# Mutational analysis of a minibinder against a DUF2147 domain-containing protein

The target was a DUF2147 domain-containing protein from Hyphomicrobiales.

Target sequence: MKQAFLAAVGLALLAFPAQAQSADPSGTWLTQSGDTRVRIAKCGAVYCGTIVTSTFQKDTNNADPSLRDRAIVGVRMIWDLKSDGEGYSGQLYNPQDGKTYTGKLKVMSPTTLQLSGCVLGGLICRGQTWTKAN

Starting minibinder sequence: SNLSIAEQDALYAEEMRQIREEMMREFPEATEEEMDQLLEAARERFQERPADKIPFPGGDLGDQPEEMVRRVAAIMRPILRELVKEYLEAKNQ

Predicted starting complex, target first:
């Protein structure tokens, strides 16, 4: 008896599933209300989001009165957006109420992302779905 | 209002620190690690509430951050107390 003892080193290198990583949030995105487009792109080692079009003209609800006459286009509303688990975390300025929140972002598909403004260490969040704009 | 994210978070963290100390005094048999786990469970219980059952002045996030923090703490305290009681009862069986 011999043979059939090929130790097939069945190297079951299961291909380790790729470690889950945050999908690239870059692009121009339309806000849920449809009134504003935001370009998300790398800004150094993190991501930032800048308003590129809007039906609103000025940043009239800003808490700093000296900023209320600035154009809404060009406002950086997302900054310090860093990978955090399966998504991103950073800062989110909302021109509608003039307040800055912790921002949580997750790319849900090639054409959709979820963006939430959170307070109280993430205890209370309100979210929107943004869609890819061309 | 003008409260920064860091100021809002600090205000909430201080309120929750005070609640934690209150619970440690009320239930001295709970360890600090157990209390921290129960605080996380209380946070999860709070997040299960329907959004329309969270008291928001003006109806948006952070509109009156000091009042929001006080109202949230008033909700969290009884949630945490109930969780601590349940845990200690189960632990003592």
């Amino acid at each position: 008896m011999k043979q059939a003892f090929l130790a097939a080193v069945g190297l079951a290198l299961l291909a380790f599933p790729a470690q889950a990583q945050s999908a690239d949030p870059s692009g121009t995105w339309l806000t849920q209300s449809g009134d504003t487009r935001v370009r998300i792109a790398k800004c150094g080692a993190v991501y930032c989001g800048t308003i590129v079009t809007s039906t609103f003209q000025k940043d009239t609800n800003n808490a700093d009165p000296s900023l209320r006459d600035r154009a809404i286009v060009g406002v950086r509303m997302i900054w310090d957006l860093k990978s955090d688990g399966e998504g991103y975390s950073g800062q989110l300025y909302n021109p509608q109420d003039g307040k800055t929140y912790t921002g949580k972002l997750k790319v849900m598909s090639p054409t959709t992302l979820q963006l939430s403004g959170c307070v109280l260490g993430g205890l209370i969040c309100r979210g929107q779905t943004w869609t890819k704009a061309n | 209002s003008n409260l920064s994210i860091a100021e809002q978070d600090a205000l909430y963290a201080e309120e929750m620190r005070q609640i934690r100390e209150e619970m440690m005094r009320e239930f001295p048999e709970a360890t600090e690690e157990e209390m921290d786990q129960l605080l996380e469970a209380a946070r999860e219980r709070f997040q299960e509430r329907p959004a329309d059952k969270i008291p928001f002045p003006g109806g948006d996030l952070g509109d009156q951050p000091e009042e929001m923090v006080r109202r949230v703490a008033a909700i969290m305290r009884p949630i945490l107390r109930e969780l601590v009681k349940e845990y200690l009862e189960a632990k003592n069986q």

All structures and outcomes described here came from computational prediction, and none was measured.

## D9→N and Q64→D

Each mutant was built on the best design so far, termed the template, which was initially the starting binder. Its D9, in helix 1, hydrogen-bonded to the backbone of target L120, while loop residue Q64 had no persistent target contact. As a result of D9→N and Q64→D, predicted affinity was about unchanged, and the template was retained. N9 kept the hydrogen bond, suggesting that this interaction did not require a negative charge.

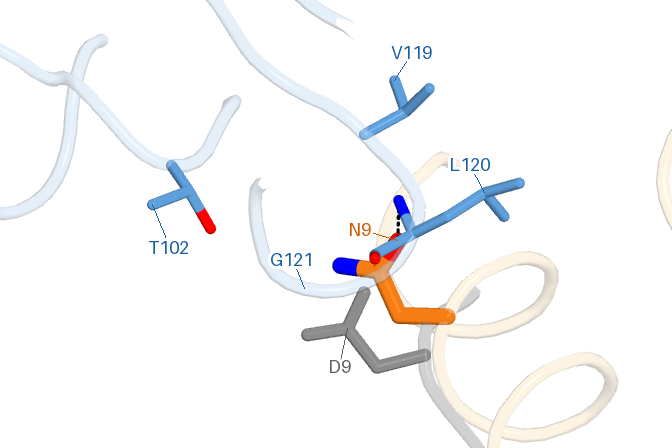
D9→N beside target T102, V119, L120 and G121, with the old side chain in gray, the new one in orange and target residues in blue. In every panel, a dashed line is a polar contact in that particular model; the text follows the consensus of the predictions, so the two can differ.

## S1→W and R43→A

The binder's S1 grazed target K99, while R43, in helix 2, hydrogen-bonded to the backbone of target G121 and lay against L123. The S1→W, R43→A mutant was predicted to bind far worse and was discarded. It could not be placed reliably on the target. Alanine lacks both the hydrogen-bond donors and the long aliphatic stem of arginine, a plausible cause, although the bulky terminal tryptophan could have contributed.

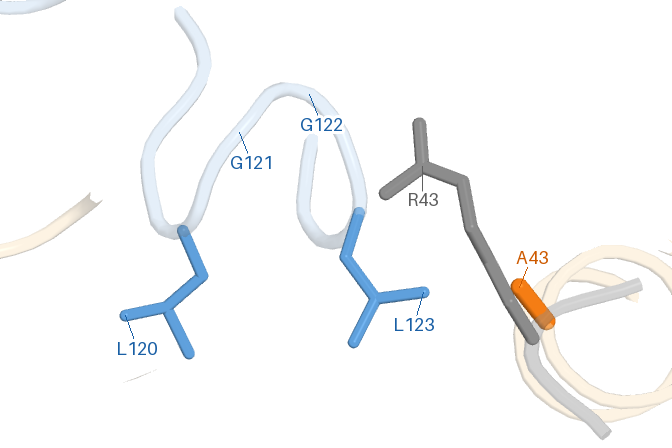
R43→A beside target L120, G121, G122 and L123.

## F46→R and F56→Y

Binder F46, in helix 2, rested on target L123 and I124, and loop residue F56 on target I124 and R126. Set against the template, the predicted affinity of the F46→R, F56→Y mutant came out far behind. No dependable complex emerged. Arginine may have been costly to bury against aliphatic side chains, but its effect could not be separated from that of the added tyrosine hydroxyl.

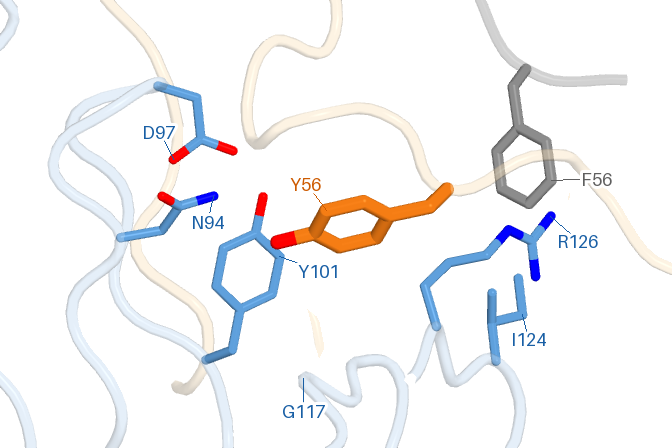
F56→Y, with the mutant laid onto the template's pose, near target Y101, I124 and R126.

## Y12→W and D60→E

Binder Y12, in helix 1, contacted target L120 and L123, whereas loop residue D60 had no regular partner on the target. The computed comparison of Y12→W and D60→E with the template was essentially flat for binding, and neither was kept. W12 met the same leucines, and E60 remained unengaged. The leucine surface appeared to accommodate a larger aromatic ring without evident benefit.

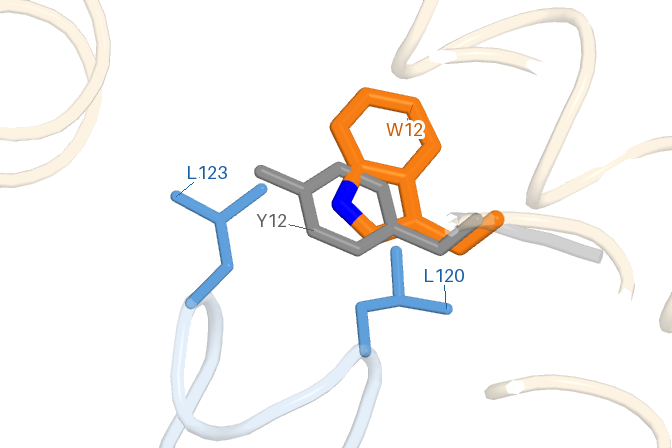
Y12→W beside target L120 and L123.

## Y12→F and F56→M

Y12→F removed the hydroxyl from the ring facing target L120 and L123, and F56→M replaced the ring lying on target I124 and R126 with a flexible thioether. Together these mutations favored predicted binding, and the mutant became the template. F12 preserved the leucine contacts, M56 only brushed target R126, and binder Q8 now reached target L120. A less polar ring may have suited the leucines, or the loop may have settled better without its phenylalanine; neither mutation was tested alone.

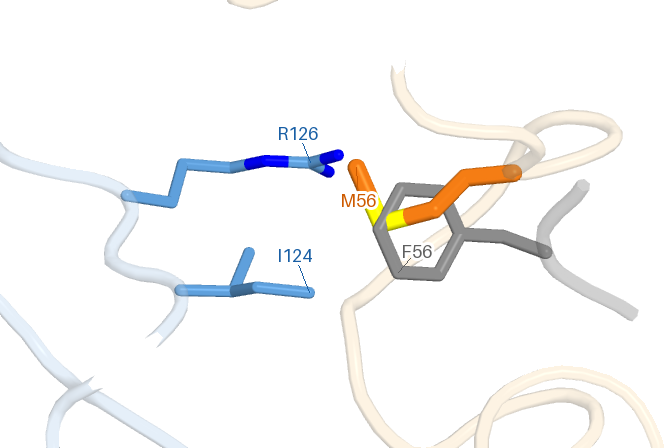
F56→M beside target I124 and R126.

## D9→L and F46→K

D9→L removed the group that bonded to the backbone of target L120, and F46→K put a charge where a ring had covered target L123 and I124. The predicted outcome was a large loss of affinity, so the template stood. No credible binding mode was found. Either exchange could have been responsible, since a leucine side chain cannot hydrogen-bond and lysine is poorly matched to a nonpolar surface.

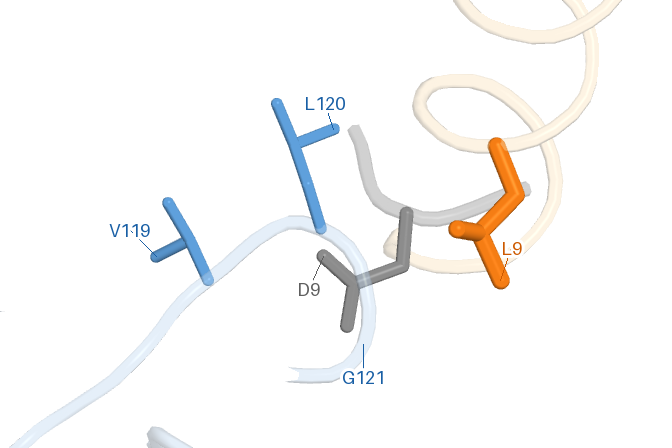
D9→L beside target V119, L120 and G121.

## L3→R and M68→D

Binder L3, in the N-terminal loop, lightly touched target K99, and M68, in helix 3, leaned on target L120. With L3→R and M68→D, predicted affinity decreased, and both were dropped. Neither new residue held a target contact, and binder Q8 lost its contact with L120. Short, charged aspartate was probably a poor substitute for methionine beside a leucine, although R3 might also have been repelled by target K99.

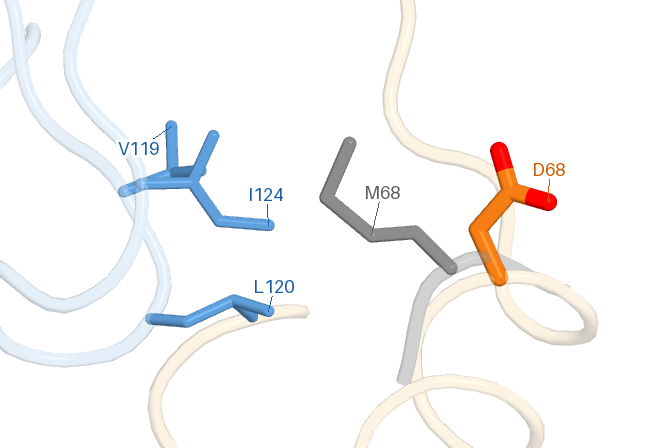
M68→D beside target V119, L120 and I124.

## D36→S and M68→D

Here M68→D, at the methionine contacting target L120, was paired with D36→S, at a helix 2 position with no sustained target contact. This mutant was expected to bind worse than the template and was set aside. Neither S36 nor D68 engaged the target, although binder M56 gained contact with target I124. The decline with different partner mutations pointed to M68→D, and its lost hydrophobic packing, as the likely shared cause.

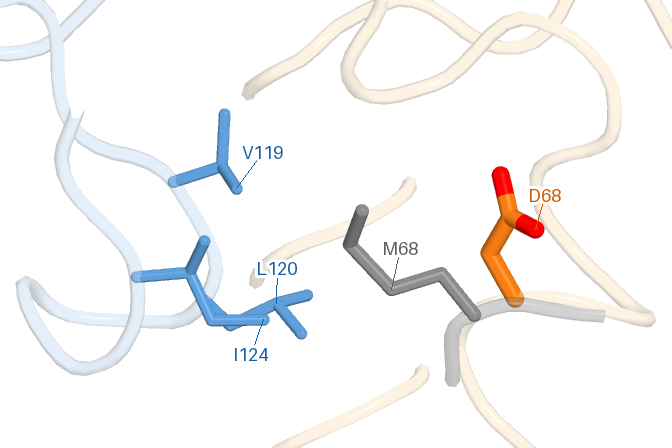
M68→D, from the mutant also carrying D36→S, with target V119, L120 and I124.

## F46→M and L61→F

Binder F46 covered target L123 and I124, while loop residue L61 nestled against target V119, I124, C125 and R126. In modelled affinity, the F46→M, L61→F mutant trailed far behind the template. Its position on the target was uncertain. Because both mutations preserved nonpolar character, hydrophobicity alone seemed insufficient: the flat ring at 46, the compact branch at 61, or both probably mattered.

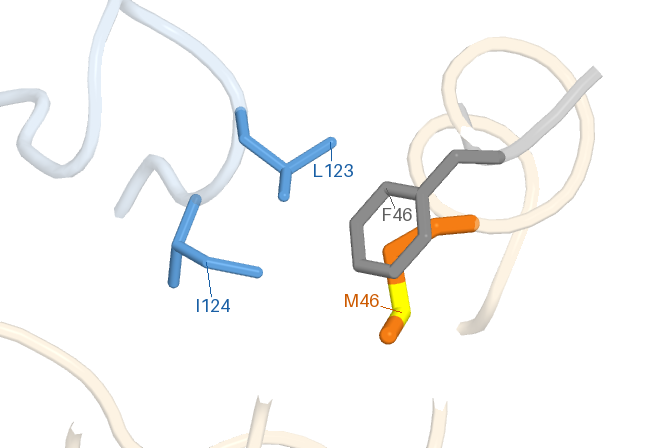
F46→M beside target L123 and I124.

## R43→E and Q47→L

In binder helix 2, R43 and Q47 hydrogen-bonded to the backbones of target G121 and G122, respectively, and both flanked target L123. Computed against the template, R43→E with Q47→L was strongly negative for binding. The mutant yielded no trustworthy complex. Glycines leave the backbone accessible to polar partners, and the loss of side-chain hydrogen-bond donors at both positions plausibly undid recognition of this target loop.

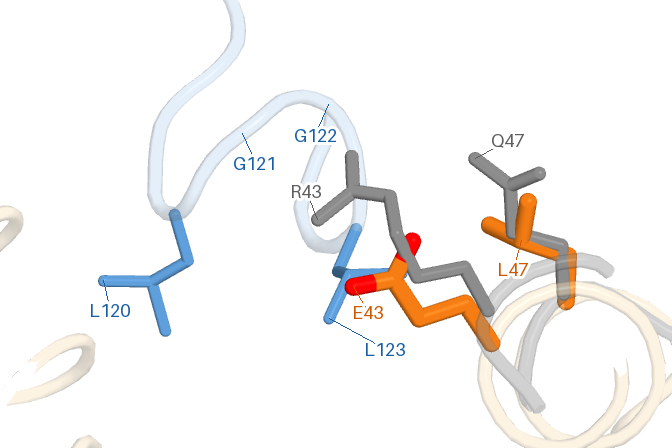
R43→E and Q47→L beside target L120, G121, G122 and L123.

## I5→L and Q8→E

In binder helix 1, I5 fitted against target K99, T100, Y101 and V119, and Q8 against target L120. Introducing I5→L and Q8→E into this region strongly disfavored predicted binding, and the template was kept. No reliable arrangement of the chains was obtained. Both mutations roughly conserved size, so the altered branching at 5 or the new charge at 8 may have been at fault.

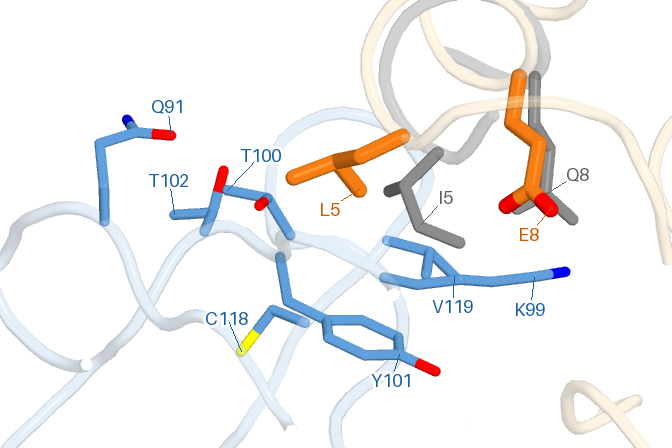
I5→L and Q8→E, with the mutant laid onto the template's pose, near target K99, T100, Y101 and V119.

## M56→I and I79→L

Binder M56 made only glancing contact with target R126, and I79, in helix 3, had no stable target contact. For M56→I with I79→L, the prediction was a gain of affinity, and this mutant became the template. I56 skimmed target I124 and R126, and L79 stayed out of the interface. Elsewhere, binder D60 formed a salt bridge with target R126, and binder L61 reached target Y101. The less flexible, β-branched isoleucine may have helped position the loop, although repacking around L79 could also have contributed.

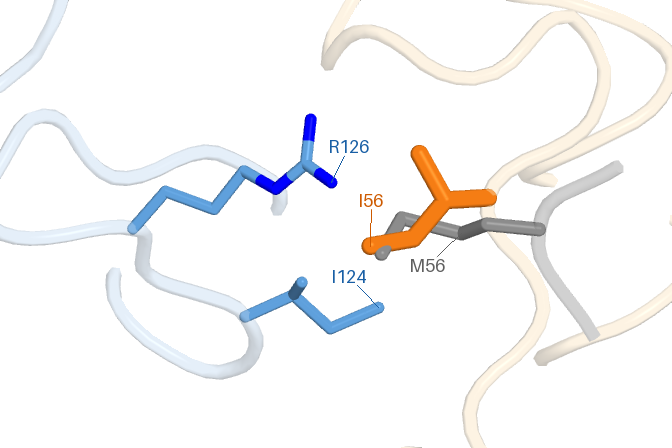
M56→I beside target I124 and R126.

## D9→N and V72→I

Binder D9 bonded to the backbone of target L120, while V72, in helix 3, abutted the same leucine. Following D9→N and V72→I, predicted affinity fell steeply, and neither was adopted. N9 kept its hydrogen bond and I72 touched target L120 and I124, but the binder shifted. Its D60 gained a salt bridge to target K99 and its L61 met L120, whereas its I5, Q8 and I54 parted from target T100, L120 and I124, respectively. Since D9→N had been tolerated earlier, albeit on another template, the added bulk at 72 was the likelier cause.

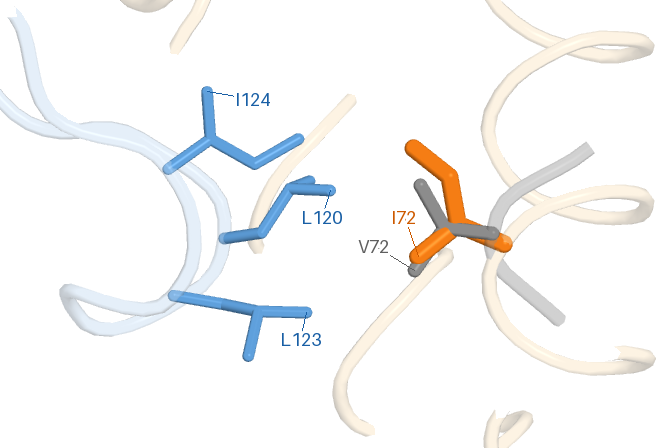
V72→I beside target L120, L123 and I124.

## V72→I and K85→R

V72→I, at the valine adjoining target L120, was next combined with K85→R, at a helix 3 position lacking steady target contact. The mutant was predicted to bind far more weakly and was not carried forward. I72 again contacted target L120 and I124, and the binder again moved, separating its Q8 from target L120 and its G59 and D60 from target R126. The recurrence suggested that even one extra methylene at 72 could displace the binder.

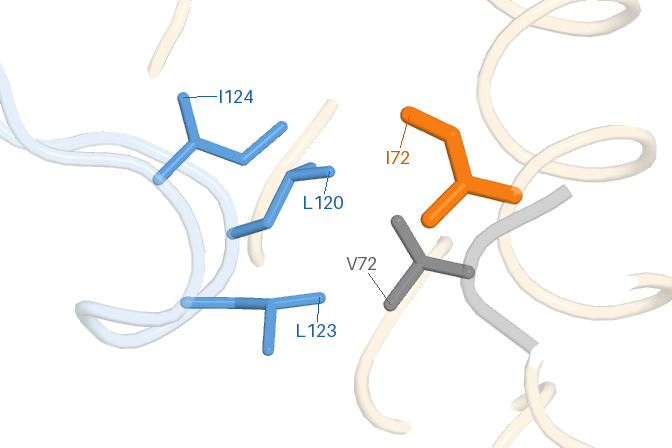
V72→I, from the mutant also carrying K85→R, with target L120, L123 and I124.

## L3→M and A41→L

Binder L3 lay at the fringe of target K99, and A41, in helix 2, made no consistent target contact. The computed affinity of the L3→M, A41→L mutant came out behind that of the template. M3 still grazed K99 and binder L61 gained contact with target C125, but the salt bridge from binder D60 to target R126 disappeared. That loss may have mattered, though contacts at the mutated positions did not explain the result.

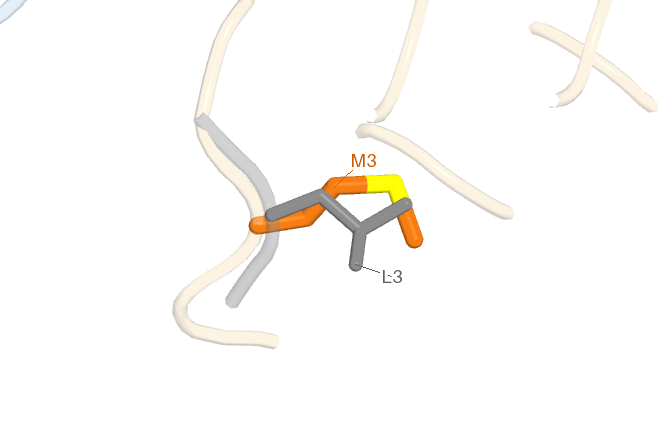
L3→M, with no target residue near enough to be drawn.

## D9→N and G59→E

Binder D9 bonded to the main chain of target L120, and loop residue G59 used its own backbone to hydrogen-bond to target R126. Relative to the template, the computed effect of D9→N with G59→E on binding was strongly negative. N9 retained its bond and E59 formed a salt bridge with R126, but the pose changed: binder D60 and L61 lost their hold on that arginine, and Q8 left target L120. Glycine may have allowed a loop conformation that glutamate could not, although a contribution from D9→N was not excluded.

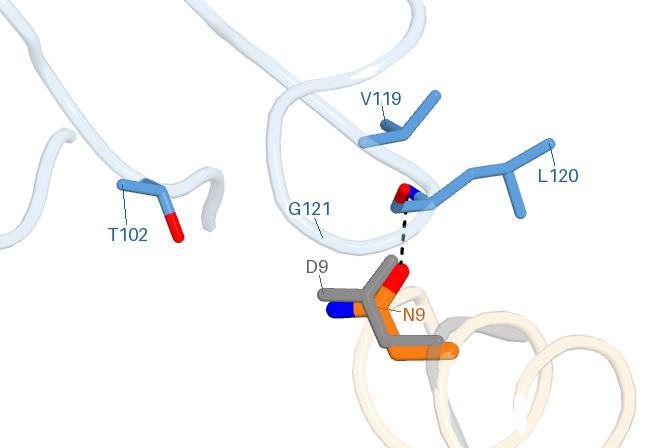
D9→N, from the mutant also carrying G59→E, with target T102, V119, L120 and G121.

## Q8→V and L61→N

Binder Q8 lay along target L120, and L61 sat against target Y101, V119 and R126. Placing Q8→V and L61→N in the interface heavily disfavored modelled binding, leaving the template unchanged. V8 scarcely reached L120, and N61 disengaged. Binder G59 and D60 also lost their bonds to target R126, as did binder G62 to target K99. L61 had plausibly served as a hydrophobic anchor for these polar interactions, though the shorter side chain at 8 may have added to the loss.

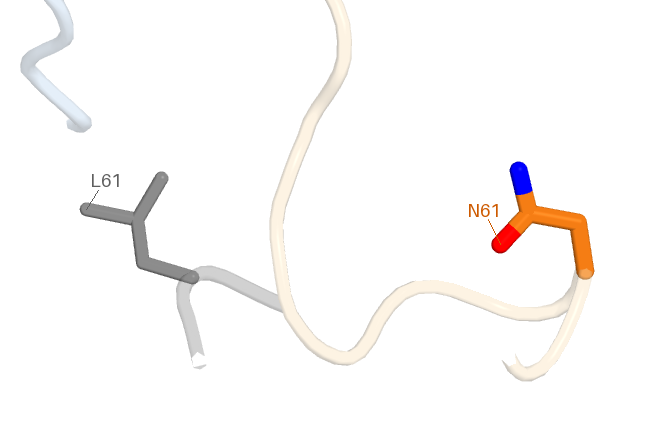
L61→N, with the template laid onto the mutant's pose and no target residue near enough to be drawn.

## The final design and the target's preferences

The best design carried Y12→F, F56→I (by way of methionine) and I79→L. It was predicted to bind far better than the starting design, and its interface was modelled with confidence.

Final sequence: SNLSIAEQDALFAEEMRQIREEMMREFPEATEEEMDQLLEAARERFQERPADKIPIPGGDLGDQPEEMVRRVAAIMRPLLRELVKEYLEAKNQ

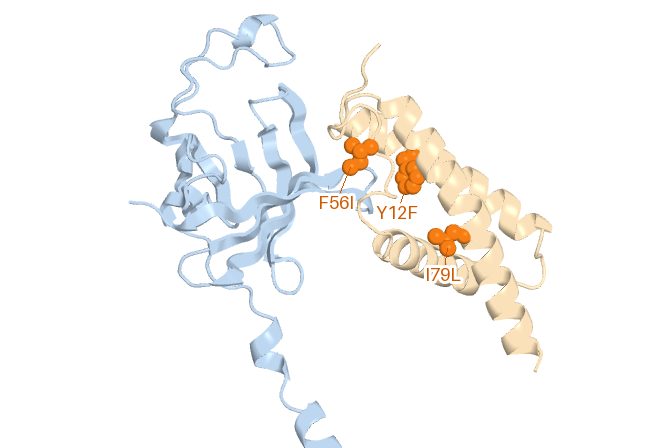
The final complex, with the target in pale blue, the binder in pale orange and side chains differing from the start as orange spheres.

The predictions favored a binder that surrounded target L120, L123 and I124 with well-fitted nonpolar side chains: aromatic rings at 12 and 46, methionine at 68 and a small valine at 72, supported by Q8 and I54. They also favored polar partners for the target backbone from L120 to L123, supplied by binder D9, R43 and Q47. Binder I5 and L61 provided branched aliphatic packing around target Y101 and V119, while G59 and D60 held target R126 and G62 held target K99. The preferred combination included phenylalanine at 12, isoleucine at 56 and leucine at 79, although their separate contributions remained unresolved.

The predictions argued against charge at 46 or 68, extra bulk at 72, loss of hydrogen-bonding groups at 9, 43 or 47, and replacement of I5, F46, G59 or L61, each inferred from paired mutations. They did not reward a new salt bridge or hydrophobic contact when it came at the expense of the existing fit.